The target was the large ribosomal subunit protein uL22c from Huperzioideae.

Target sequence: MKIGNDSNKEVKIFVKNIHMSAYKLRRVVNQIRGHSYGEAVMILEFMPYRACYPVLKLVSNAAENANHKMGLRKADLFVSEVKVDAGSFAKRLRLRAQGRNYPIHKPTCHITIILKKKSVYKEEL

Starting binder sequence: DDAVFDKFPPELMGYREDFMRLVAEIRRRGNEKLARSVLMNLGFIVKAKDVDKAERFKRMVRELLQ

This is the structural model for those sequences.
Amino acid sequence: MKIGNDSNKEVKIFVKNIHMSAYKLRRVVNQIRGHSYGEAVMILEFMPYRACYPVLKLVSNAAENANHKMGLRKADLFVSEVKVDAGSFAKRLRLRAQGRNYPIHKPTCHITIILKKKSVYKEEL
Amino acid sequence: DDAVFDKFPPELMGYREDFMRLVAEIRRRGNEKLARSVLMNLGFIVKAKDVDKAERFKRMVRELLQ
Repeated sequence: MKIGNDSNKEVKIFVKNIHMSAYKLRRVVNQIRGHSYGEAVMILEFMPYRACYPVLKLVSNAAENANHKMGLRKADLFVSEVKVDAGSFAKRLRLRAQGRNYPIHKPTCHITIILKKKSVYKEEL
Repeated sequence: DDAVFDKFPPELMGYREDFMRLVAEIRRRGNEKLARSVLMNLGFIVKAKDVDKAERFKRMVRELLQ
């Protein structure tokens, strides 16, 4: 807990093995990149795509972490970065030599989200 | 886009002017990105004719603008 350097605070959350294609998740996360936390929650809550739920859960958890661990208000947070990477399914196909570790047939991916504090006290800009 | 306002079903008609006003305010603030997201989500709510979602969505958009 550090007081006095709020403009450098960020929270990064990473979740592995989401059972959904990277394309479907990227469609959703692209809608929230750059929005404030509140705007992102609104967008995710009212889009009728299955991919919205894991992303909403992750963004909410990241905001809770920022609030509880750093004292940042959720209203001051925005989605600075979000990315979706293909999961270990593609990598495990190259490691067939292990035999038993074939993925079951569904694609997986990983999501990384970074929340940062907005610049709220710029003198004019 | 604004065409959604011509598609409001009777059960949601009481929300139409409120949402028009909210979208206009978002645009007045210069946040066209948010305005497009609000209109997109409104389109889903109007198609579903979901009164509870319309009420919750209106409240959430108002909170964002405060």

None of these binders was made or assayed, and every structure and effect on binding is a computed prediction.

The first mutant, V38N, was predicted to bind far more weakly than the starting design. Val38, in the binder's third helix, lay against the target's Met42, and Asn38 kept that contact, so the contacts alone did not explain the loss. A polar amide may have been a poor substitute for valine's hydrocarbon beside a nonpolar methionine. Val38 was retained.

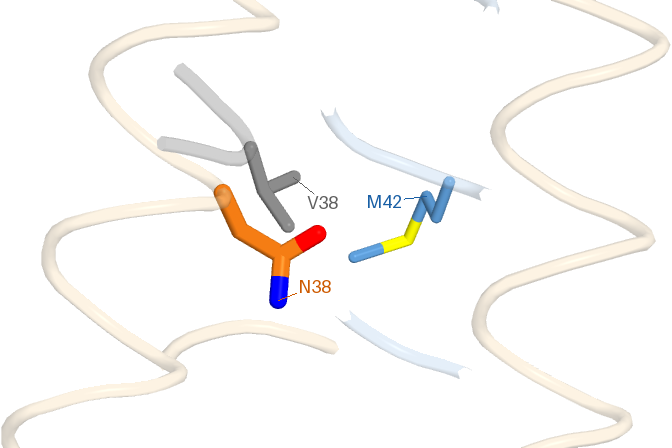
V38N is shown beside target Met42, with the old side chain in gray, the new one in orange and the target residue in blue. The close-ups each come from a single predicted structure, whose polar contacts are dashed; a bond that most other predictions lack is treated as absent in the text.

With N41F, one turn along the same helix, the modelled interface deteriorated sharply. Asn41 had rested against the target's Phe46, whereas the mutant could not be placed reliably on the target. Although two aromatic rings often pack well together, there was probably too little room here for a second one, and the mutation was dropped.

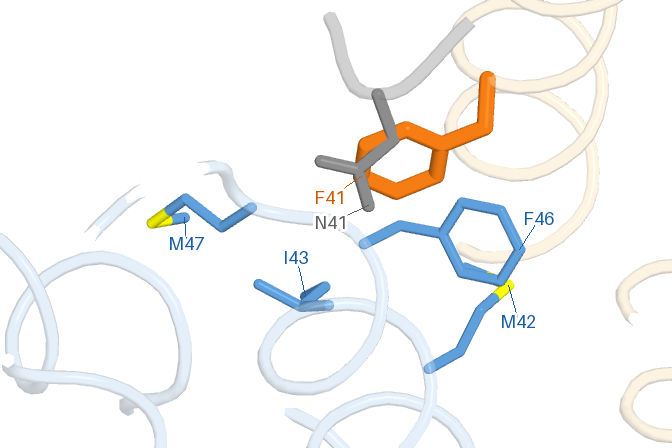
N41F is shown among target residues Met42, Ile43, Phe46 and Met47.

D52E, in the binder's fourth helix, was expected to enhance affinity. Neither Asp52 nor Glu52 made a consistent contact with the target, which left the gain without a direct explanation. Glutamate has the same charge as aspartate but is generally better suited to a helix, so it may have steadied the binder's fold. This mutant became the best design so far.

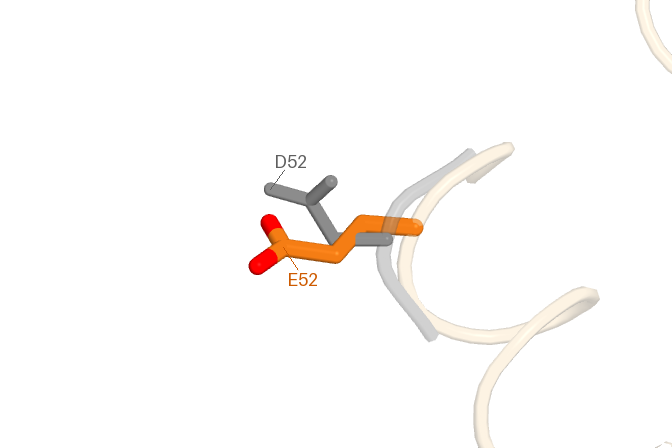
D52E is shown with no target residue near enough to be drawn.

Predicted binding was much weaker when F44G was added to the Glu52 design. The ring of Phe44, in the third helix, had covered the target's Met47 and Pro48; with glycine, no dependable bound arrangement emerged. Glycine offers no side chain for packing and also tends to loosen helices, and either effect could have contributed.

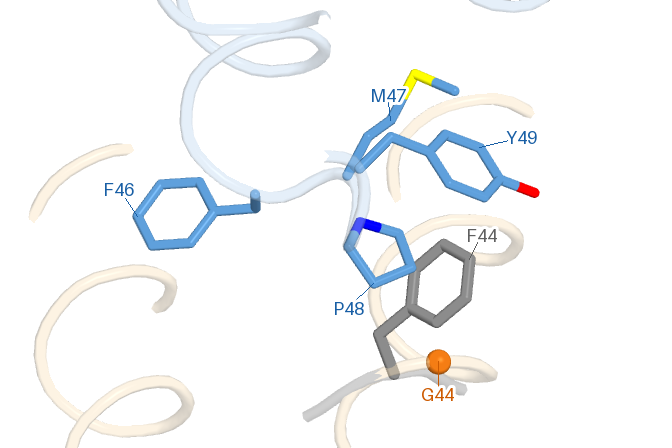
F44G is shown with target Phe46, Met47, Pro48 and Tyr49.

F44H, made on the same background, was far inferior by the score. His44 still met the target's Pro48 but no longer reached Met47. The binder's Asn41 gained a hydrogen bond to the backbone of target Ile43, while binder Val38 and Lys53 lost their respective contacts with target Met42 and Phe46. Together with the glycine mutant, this suggested that the site needed a large nonpolar surface, which a smaller, more polar ring could not supply. Phe44 stayed.

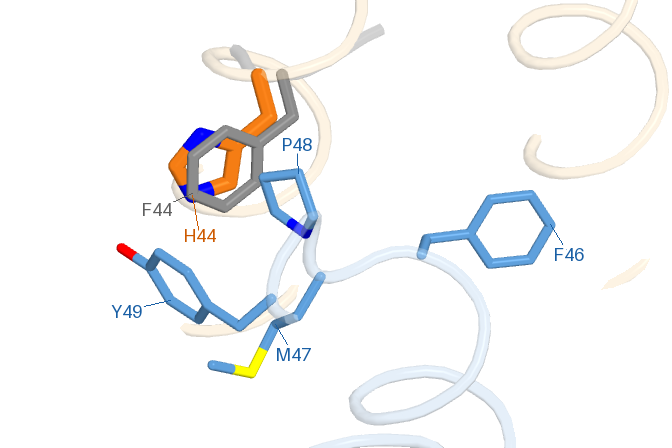
F44H appears beside the target segment from Phe46 to Tyr49.

The mutation K33Y, near the start of the third helix, was expected to reduce affinity greatly and was not kept. Like Lys33, Tyr33 formed a hydrogen bond to the backbone of the target's Arg33 and leaned on target His35. These unchanged contacts did not account for the result, though a broad, rigid ring may have been harder to accommodate than a flexible chain.

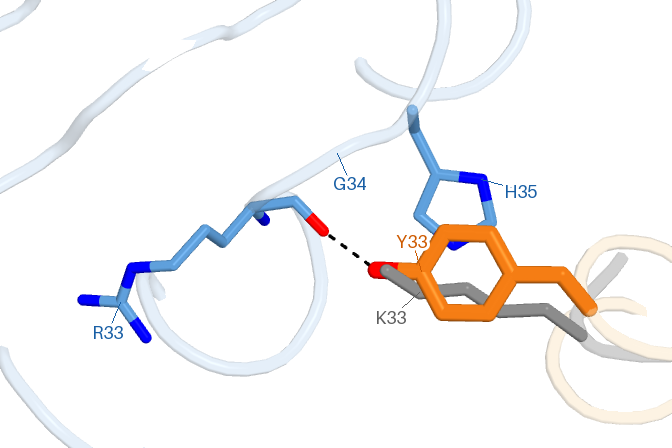
K33Y is shown next to target Arg33, Gly34 and His35.

The L64A mutant was predicted to bind much more weakly than the best design so far. Leu64, in the fourth helix, had spanned the target's Gly38, Glu39 and Met42, but Ala64 held no lasting contact. Elsewhere, binder Asn41 gained a hydrogen bond to the backbone of target Ile43, and binder Val61 took the place of Val38 as a partner of target Met42. These adjustments apparently could not make up for a methyl group too short to reach the target helix, and Leu64 remained.

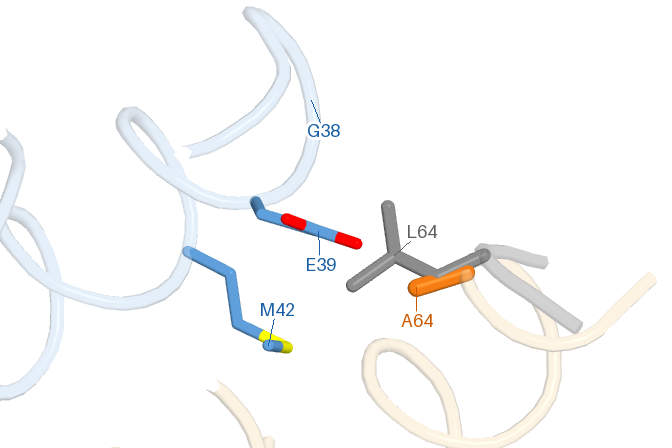
L64A is shown opposite target Gly38, Glu39 and Met42.

K33L gave stronger predicted binding. Leu33 gave up the hydrogen bond to the backbone of target Arg33 and settled against both Gly34 and His35 in that target loop. The neighboring binder residue, Leu34, also gained contact with His35, although binder Val38 parted from target Met42. Given the tyrosine result, the loop seemed to favor a compact aliphatic side chain, whose fit could outweigh a lost hydrogen bond. K33L was carried forward with D52E.

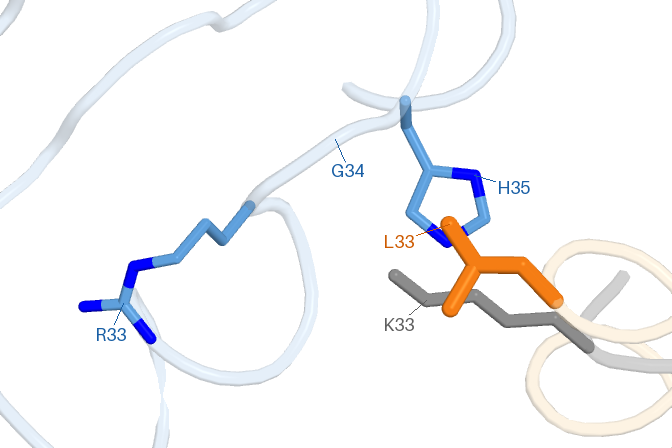
K33L appears alongside the target's Arg33, Gly34 and His35.

The modelled interface deteriorated severely when F57V was introduced into this double mutant. From the fourth helix, Phe57 had touched both Met42 and Phe46 of the target, and without it the binder's position became uncertain. Valine is also hydrophobic, but it was probably too short to bridge those side chains. The mutation was discarded.

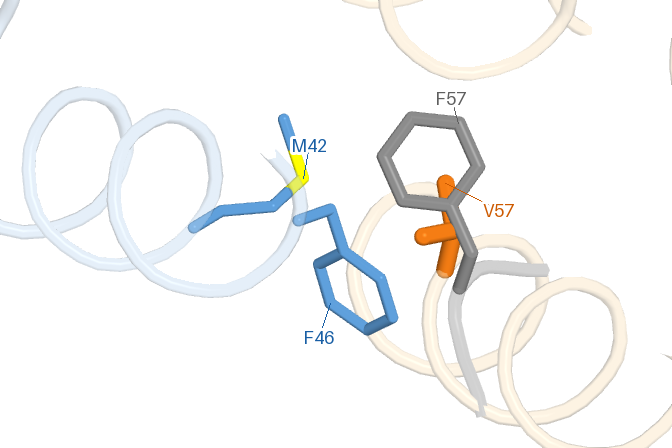
F57V is laid onto the earlier design's pose, with target Met42 and Phe46 drawn.

For S37M, in the third helix, predicted binding was far weaker. In the best design so far, Ser37 made a hydrogen bond to the target's His35 and sat against target Ile43. The methionine mutant yielded no trustworthy model of the complex. Its long side chain may have crowded a closely fitting spot, besides removing the serine hydroxyl, and Ser37 was kept.

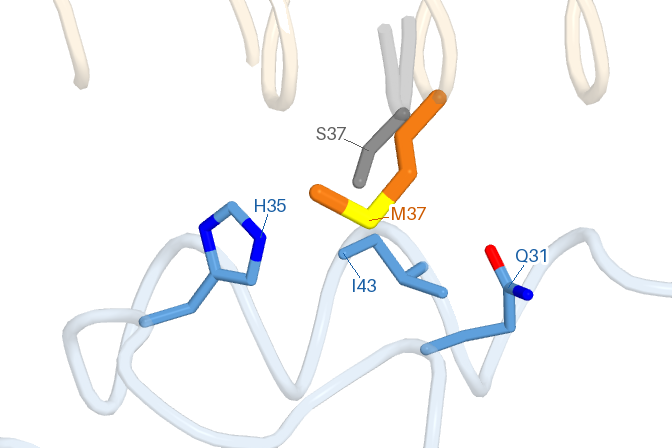
S37M is shown with target Gln31, His35 and Ile43.

N41W was greatly inferior by the score and was set aside. Where the binder's Asn41 had fitted against target Phe46, tryptophan left the mode of binding unresolved, just as phenylalanine had. The two aromatic mutants supported the same inference: a hydrophobic neighborhood does not necessarily have space for a large hydrophobic residue.

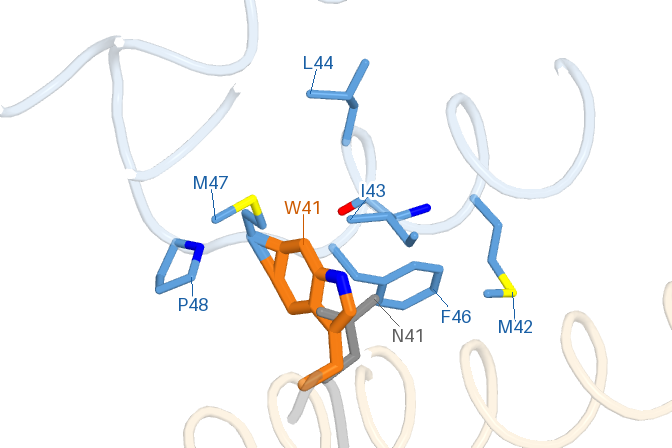
N41W is shown amid target Met42, Ile43, Leu44, Phe46, Met47 and Pro48.

The M60R mutant, altered in the fourth helix, was predicted to bind more tightly. Met60 had lain against the target's Met42 and Phe46. Arg60 preserved that packing and added a salt bridge to target Glu45. Arginine probably suited the site because its hydrocarbon stem could stand in for methionine while its positive tip reached the acid bordering the nonpolar patch. M60R joined D52E and K33L in the best design so far.

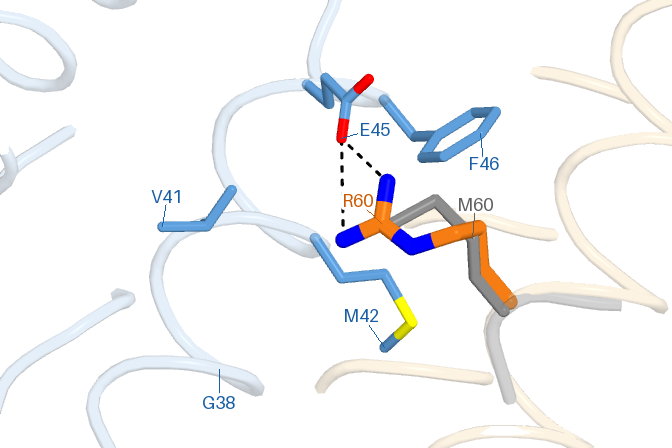
M60R is shown facing target Gly38, Val41, Met42, Glu45 and Phe46.

Changing the same position again, with R60Y, was expected to reduce affinity substantially. Tyr60 still contacted target Met42 and Phe46 but could not form the salt bridge. The binder's Arg56 paired with target Glu45 instead, binder Val38 replaced Val61 against target Met42, and binder Leu34 lost touch with target His35. A flexible, positively charged residue thus appeared preferable to a rigid ring at position 60, even when another arginine engaged the glutamate. Arg60 was retained.

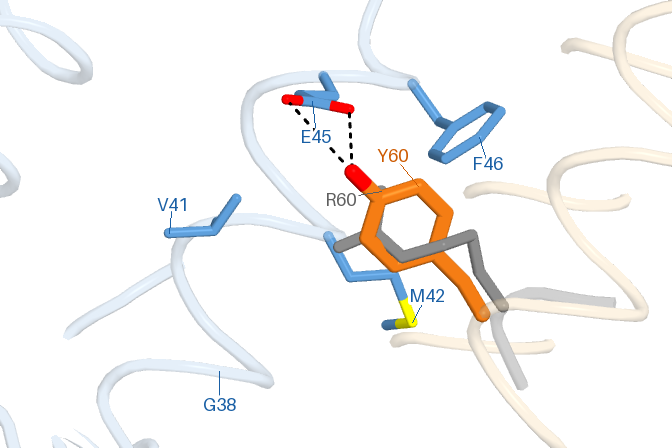
R60Y appears with the target's Gly38, Val41, Met42, Glu45 and Phe46.

R56V left predicted binding about the same. In the best design so far, Arg56 of the fourth helix simply rested on the target's Phe46, and Val56 did likewise. Arg56 had paired with target Glu45 in the starting design, but with binder Arg60 filling that role, its charge seemed dispensable. The mutation offered no clear advantage and was not adopted.

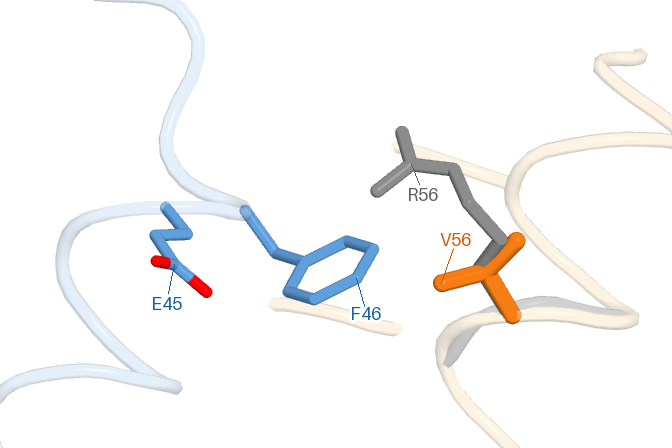
R56V is shown near target Glu45 and Phe46.

With M40S, in the third helix, expected affinity was essentially unchanged. Met40 had contacted the target's Gln31 and Met47, whereas Ser40 only grazed Gln31. The methionine's packing therefore seemed to contribute little on balance, showing that a residue can lie in a modelled interface without being essential to it. Met40 was left in place.

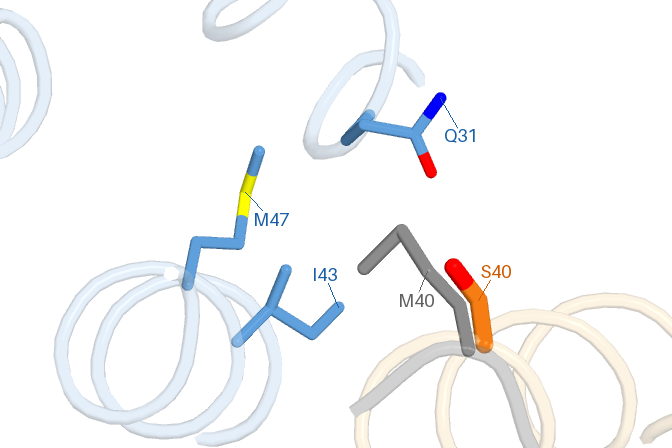
M40S is shown with target Gln31, Ile43 and Met47.

F57S made predicted binding much weaker and was rejected. It removed the binder ring that had bridged target Met42 and Phe46, and no convincing placement of the mutant was found. Since both polar serine and nonpolar valine fared badly here, the size and shape of phenylalanine probably mattered in addition to its hydrophobicity.

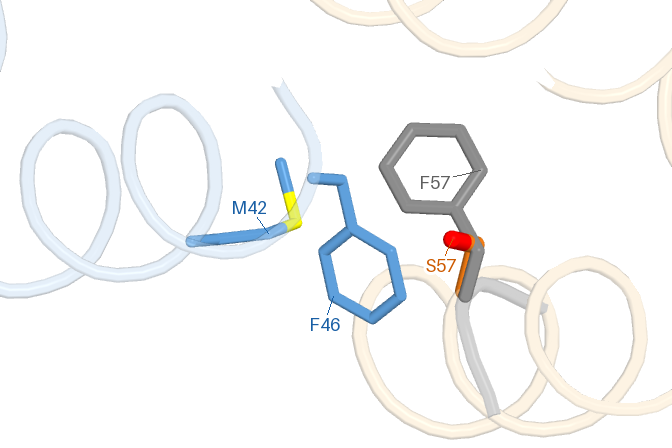
F57S is superimposed on the earlier design's pose, beside target Met42 and Phe46.

The L64V mutant was comparable by the score to the best design so far. Val64 lost the leucine's contacts with target Gly38 and Glu39 but held on to Met42, and binder Arg56 regained a salt bridge to target Glu45. The contrast with alanine suggested that reaching Met42 was the main job of position 64, although the added salt bridge may have offset some loss and the alanine was tried on an earlier background. Leu64 was kept.

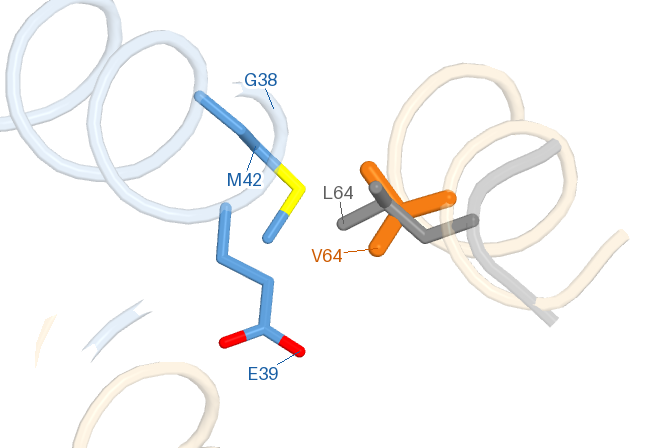
L64V appears opposite the target's Gly38, Glu39 and Met42.

S37N caused the modelled interface to deteriorate markedly. Asn37 preserved the serine's hydrogen bond to target His35 and its contact with Ile43, and it added packing against His35 and a hydrogen bond to the backbone of target Gln31. The richer contacts did not explain the outcome. As methionine had also been unfavorable, the simplest reading was that larger side chains fitted poorly here, whatever their polarity. Ser37 remained.

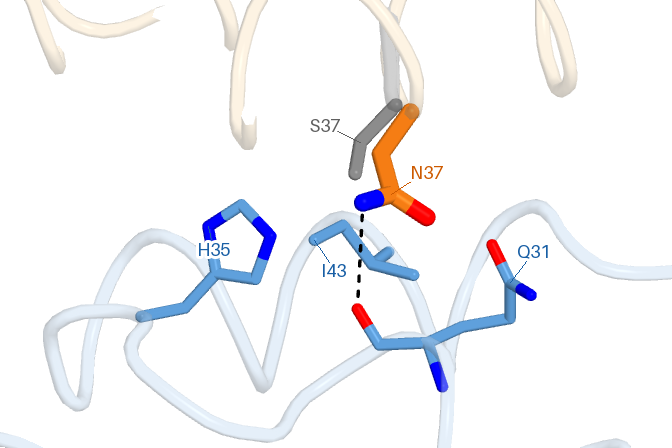
S37N is shown among target Gln31, His35 and Ile43.

The best design overall carried K33L, D52E and M60R. It was predicted to bind far more tightly than the starting design, and its interface was modelled with confidence.

Final binder sequence: DDAVFDKFPPELMGYREDFMRLVAEIRRRGNELLARSVLMNLGFIVKAKDVEKAERFKRRVRELLQ

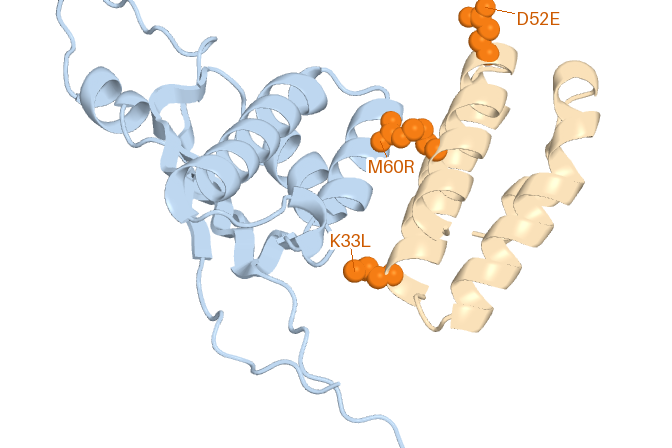
The whole final complex is shown with the target in pale blue, the binder in pale orange and the side chains that differ from the start as orange spheres.

Taken together, the predictions favored a binder that covered the target's nonpolar surface from two helices. On the binder, this meant a large aromatic ring at position 57 against target Met42 and Phe46, another at position 44 against target Met47, Pro48 and Tyr49, and an aliphatic residue at position 64 long enough to reach Met42. At the margins, they favored leucine at position 33 against the target's Gly34 and His35, and arginine at position 60, which combined packing with a salt bridge to target Glu45. Away from the interface, glutamate was preferred to aspartate at binder position 52.

Binder positions 40 and 56 tolerated the smaller residues tried, whereas positions 37 and 41 did best with their original serine and asparagine. The changes to avoid, according to the predictions, were enlarging those two residues, putting tyrosine at position 33 or 60, making Val38 polar, cutting Leu64 back to alanine, and trading Phe44 or Phe57 for something smaller or more polar.